Target, dihydrofolate reductase from an unclassified Veillonella: MLAMIVAVAENGVIGKDNQLIWRIPEDLAYFKQRTTGHVIIMGRKTLESLPFLLPNREHWVITSQLDYIPPYEGVKVFHSPEEAAQEAQDIELAYCIGGAQVYASMAPYADRLYVTELHRAFTGDVTFTEHTKPEWMEIERIPGAGQEDLSYDFVTYERRK

Starting binder, a nanobody: QVQLQESGGGLVQAGGSLRLSCAASRSIDSLLSMNWYRQPPGMQRELVATIFRTGDADYADSVKGRFTISRDRARNTVYLQMNSLKPEDTGVYYCNAEDGKNRFVPPKQYWGQGTQVTVSS

The site includes a target loop running from K16 to R23, a hydrophobic pocket lined by F31, L50, L54 and I97, and a patch around R120, T123, E148 and D149. Numbering is sequential along each chain and follows no antibody scheme. All structures and binding effects here are computed, not measured.

## Candidate 1: F104W

Should we worry that F104W might wreck binding? Yes, binding is predicted to worsen. In CDR3, F104 sits among target F31, T46, L50, L54 and I97. Tryptophan loses T46, and binder R53 and R103 also shed contacts, suggesting that the larger ring shifts the fit.

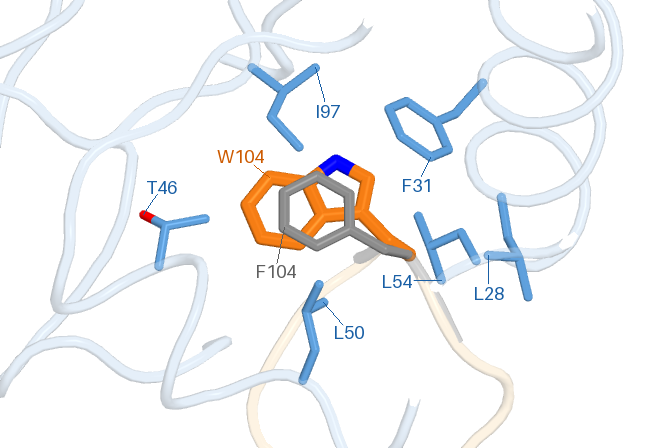
F104W beside target F31, T46, L50, L54 and I97, with the old side chain gray, the new one orange and target residues blue. Dashes in these pictures mark polar contacts in a single prediction; the text counts only contacts that most of the models share.

## Candidate 2: R103T

Is R103T worth pursuing? No, it is predicted to bind worse. This CDR3 arginine reaches target V6, A7 and F31 and forms a salt bridge with D27. Threonine touches only target L20 and is probably too short for the cavity. Several binder contacts with target R23 also disappear.

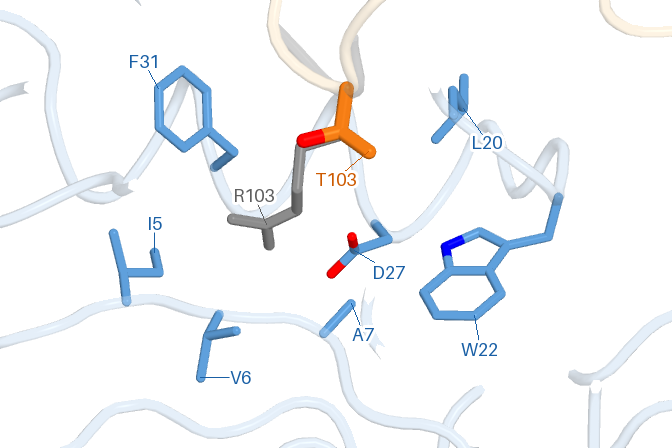
R103T near target V6, A7, L20, D27 and F31.

## Candidate 3: R53Y

Does R53Y improve binding, or is it a liability? It improves predicted binding and is carried forward. This CDR2 position gives up target K16, D17 and Q19, keeps its hydrogen bond to the L20 backbone, and now rests against I21. Covering that nonpolar side chain may outweigh the losses, which include binder R103's salt bridge with target D27.

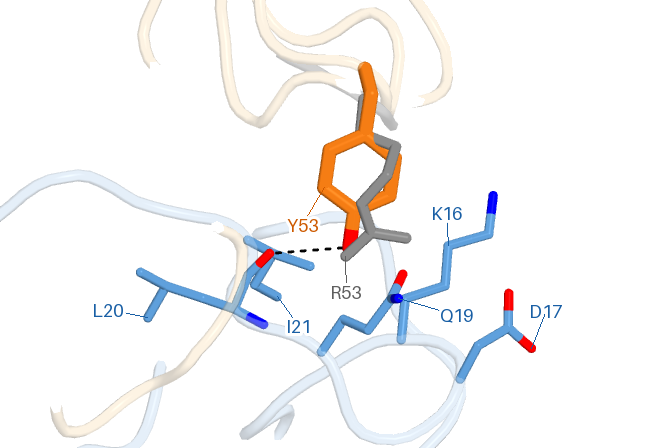
R53Y beside target K16, D17, Q19, L20 and I21.

## Candidate 4: K101E+R103D

Is K101E+R103D harmful or helpful? Very harmful, according to the prediction. In the best design so far, these CDR3 residues contact target Q19, L20 and Y103. The candidate cannot be placed reliably, so its contacts are unknown. The charge reversals may be responsible, but neither can be singled out.

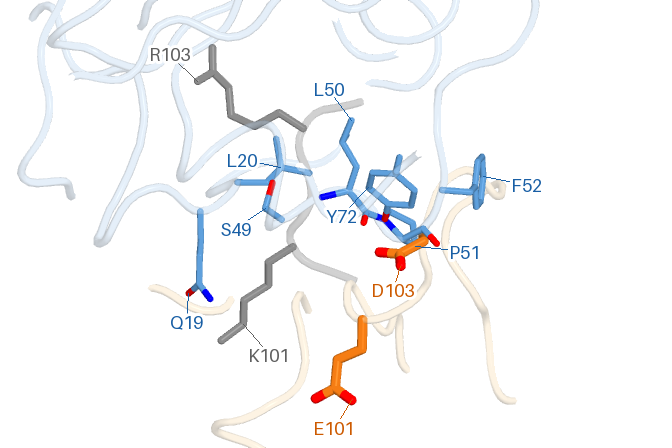
K101E+R103D laid onto the earlier design's pose, near target Q19, L20 and S49.

## Candidate 5: A57T+R103K

Is there reason to fear A57T+R103K? No, it should enhance binding, and both changes are kept. In CDR2, position 57 goes from grazing target R120 to hydrogen bonding with it through the binder backbone. Position 103 trades a hydrogen bond to target Y103 for one to the I14 backbone, and touches Q19 as well as L20. Either change could supply the gain.

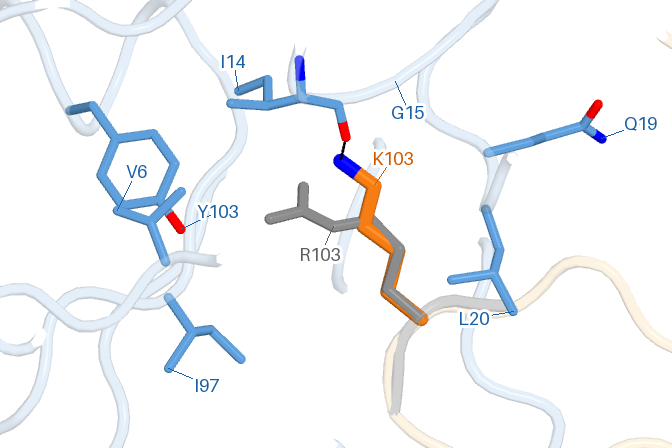
R103K among target I14, Q19, L20 and Y103.

## Candidate 6: D58I

Does D58I merit pursuit? Yes, it is predicted to bind far better and joins the best design so far. The CDR2 aspartate pairs with target R120 but lies near the like-charged D149. Isoleucine instead lies against target E148 and D149, plausibly relieving repulsion. Binder L47, D56 and Y59 gain contacts with target E148, F122 and D149, respectively.

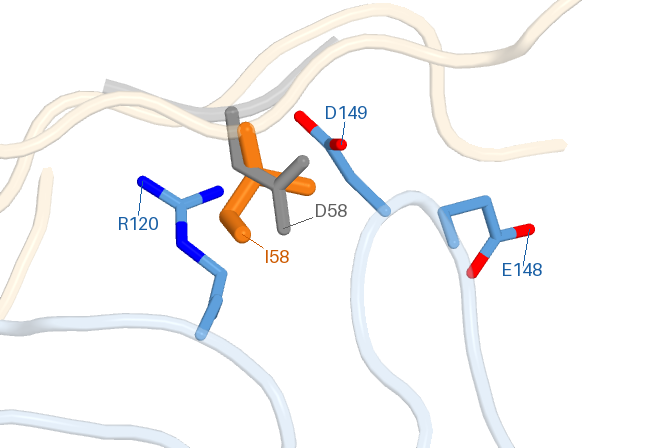
D58I beside target R120, E148 and D149.

## Candidate 7: I58L

Is I58L an improvement or a liability? Neither, as it is modelled to be about neutral, so I58 stays. Leucine keeps target E148 and exchanges D149 for L150, while binder T50 gains hydrogen bonds to target E148. Either nonpolar side chain seems to suit this acidic neighborhood.

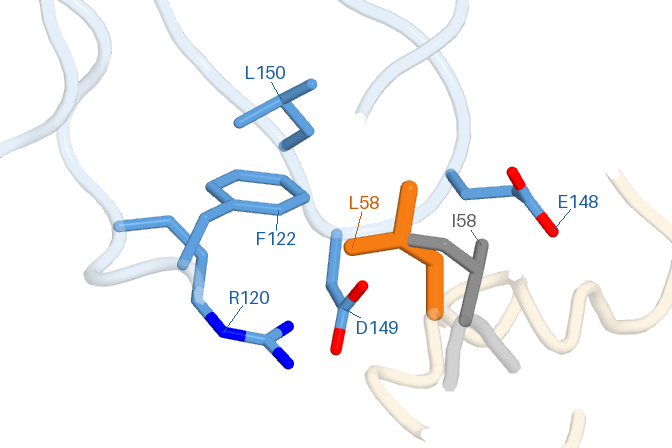
I58L near target E148, D149 and L150.

## Candidate 8: Y53N+E98D

Does Y53N+E98D hurt or help? It is predicted to hurt badly. Asparagine bonds to target Q19 in place of tyrosine's contacts with L20 and I21. In CDR3, D98 retains the salt bridge with target R23, but binder N35, T50 and F52 lose hold of that arginine. The missing ring, the shorter acid or both could be responsible.

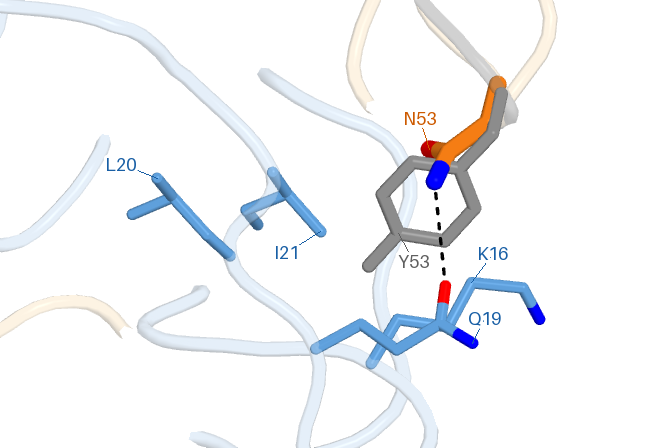
Y53N beside target Q19, L20 and I21.

## Candidate 9: T50D

Should T50D worry us? Yes, binding is expected to weaken. This CDR2 position turns a hydrogen bond with target R23 into a salt bridge, while binder N35 loses its own bond to that residue. The contacts alone do not explain the decline. Perhaps burying another acid is costly where binder E98 already pairs with the arginine.

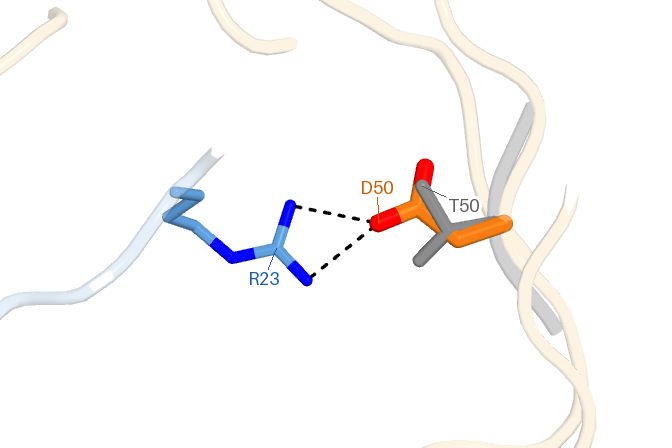
T50D beside target R23.

## Candidate 10: Y59S+K101P

Is Y59S+K101P worth taking further? No, its predicted binding is far worse. In CDR2, serine preserves the backbone hydrogen bond to target D149. K101 leans on target Q19 and pairs backbone to backbone with L20, whereas proline only brushes that loop. Binder K103 also loses its bond to target I14. Proline, rigid and lacking an amide hydrogen, is a plausible cause, though it is not tested alone here.

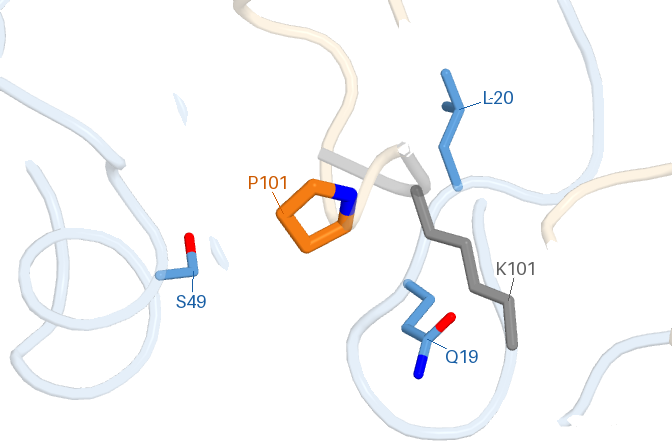
K101P near target Q19, L20 and S49.

## Candidate 11: D56I

Does D56I improve binding, or is it a liability? It is a large predicted liability. In CDR2, D56 touches target F122 and T123 and hydrogen bonds to the latter's backbone and side chain. Isoleucine keeps only F122, suggesting that this spot needs a polar partner.

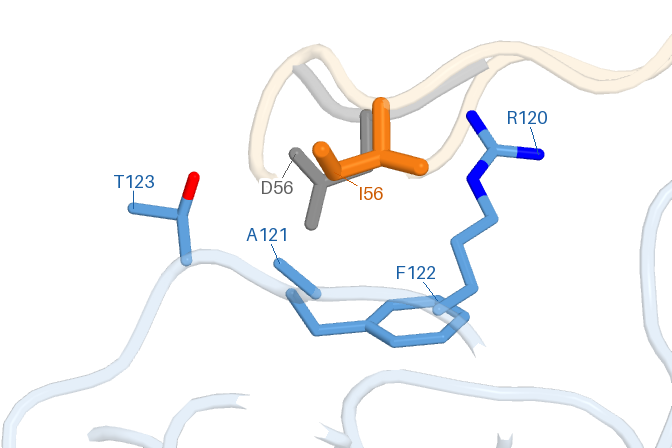
D56I beside target F122 and T123.

## Candidate 12: V105P

Is V105P harmful or helpful? Severely harmful, as modelled. The CDR3 valine nestles against target P51 and F52, while the candidate yields no trustworthy arrangement to inspect. Proline may distort the loop that positions binder F104.

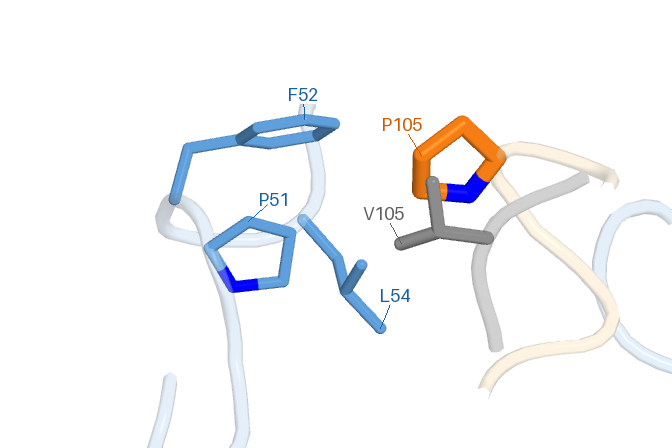
V105P laid onto the earlier design's pose, near target P51, F52 and L54.

## Candidate 13: N35S

Might N35S wreck binding? No, predicted binding hardly moves, and N35 stays. The shorter CDR1 side chain loses its hydrogen bond to target R23, as does binder T50. Binder L32 and P107 gain contact with that arginine, which may compensate.

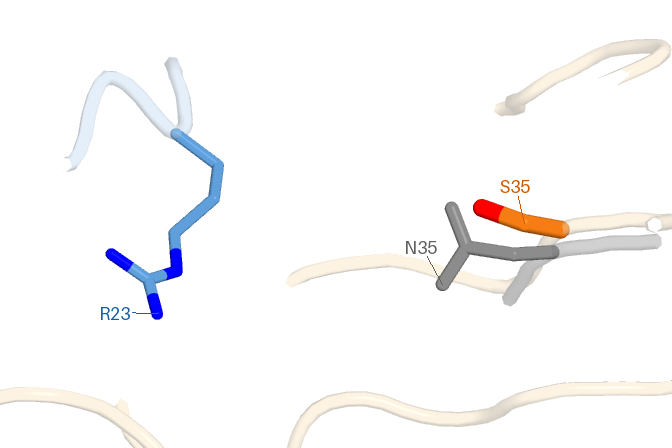
N35S near target R23.

## Candidate 14: K103H

Is K103H worth pursuing? Not for predicted binding, which is essentially unchanged, so K103 stays. Histidine still touches target Q19 and L20, but bonds to the backbone of Q19 instead of I14. Since histidine is often neutral, a full positive charge may be unnecessary here.

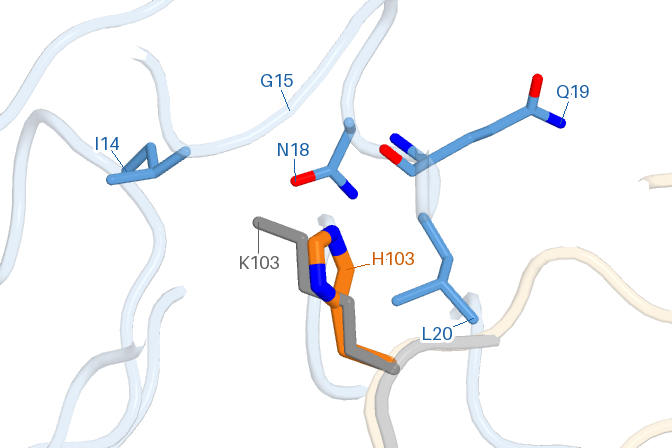
K103H beside target I14, Q19 and L20.

## Candidate 15: V105F

Is V105F an asset or a liability? Neither, by prediction, and V105 remains. Phenylalanine keeps target P51 and F52 and also reaches L54. There seems to be room for a larger hydrophobic group, but no clear reward.

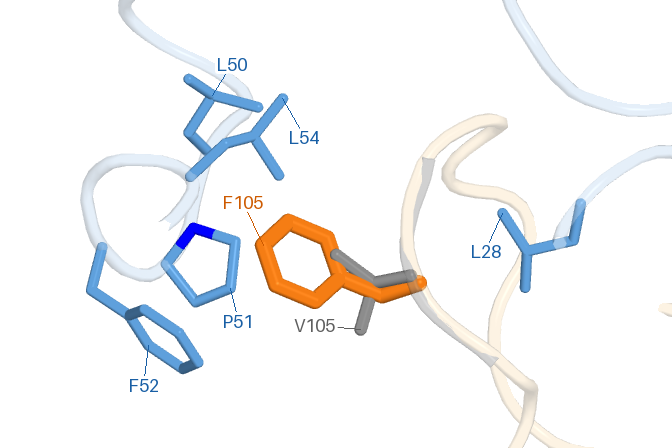
V105F beside target P51, F52 and L54.

## Candidate 16: Y59F+E98S

Is Y59F+E98S harmful or helpful? Neither, as computed, so it is not carried forward. F59 retains the backbone bond to target D149. S98 loses the salt bridge with target R23, which also parts from binder N35, T50 and F52. New contacts from binder L32 and F52 to target I21 may offset this.

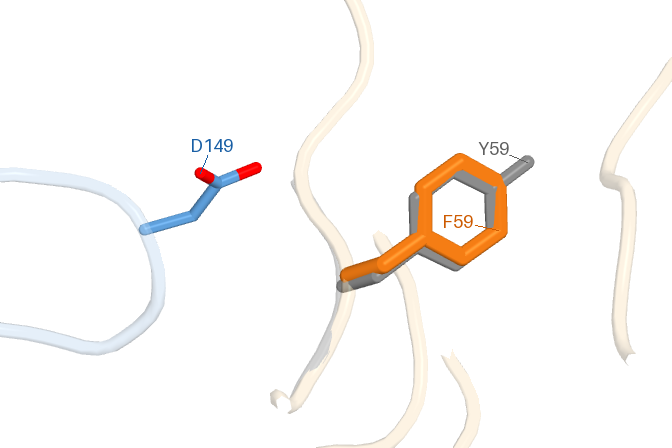
Y59F beside target D149.

## The resulting design

The best design overall carries R53Y+A57T+D58I+R103K and is predicted to bind far better than the start: QVQLQESGGGLVQAGGSLRLSCAASRSIDSLLSMNWYRQPPGMQRELVATIFYTGDTIYADSVKGRFTISRDRARNTVYLQMNSLKPEDTGVYYCNAEDGKNKFVPPKQYWGQGTQVTVSS

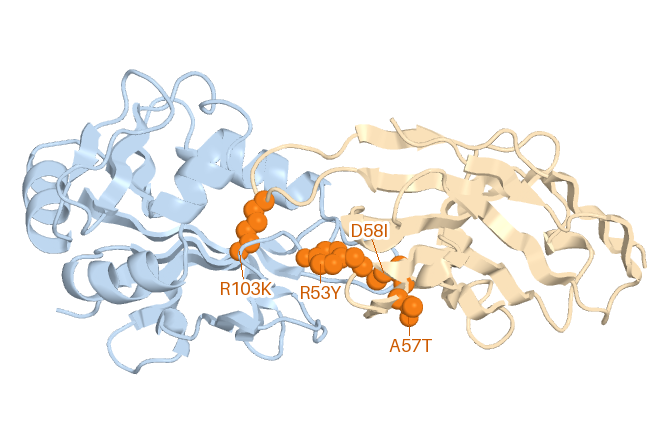
The whole final complex, with the target pale blue, the binder pale orange and side chains that differ from the start as orange spheres.

In the binder's CDR3, the predictions favor phenylalanine over tryptophan at 104 for the hydrophobic pocket, and valine or phenylalanine at 105. Position 103 suits a polar side chain with some reach, such as lysine or histidine, and 101 appears to benefit from a backbone free to pair with target L20.

In CDR2, they favor tyrosine at 53 against target I21, aspartate at 56 to bond with target T123, and isoleucine or leucine at 58 beside target E148 and D149. Threonine at 57 is supported only together with R103K. Individual polar contacts with target R23 appear replaceable.

The predictions argue against an acid at binder 50 or 58, isoleucine at 56, threonine at 103 and proline at 105. They also disfavor K101E+R103D, Y53N+E98D and Y59S+K101P, each judged only as a pair.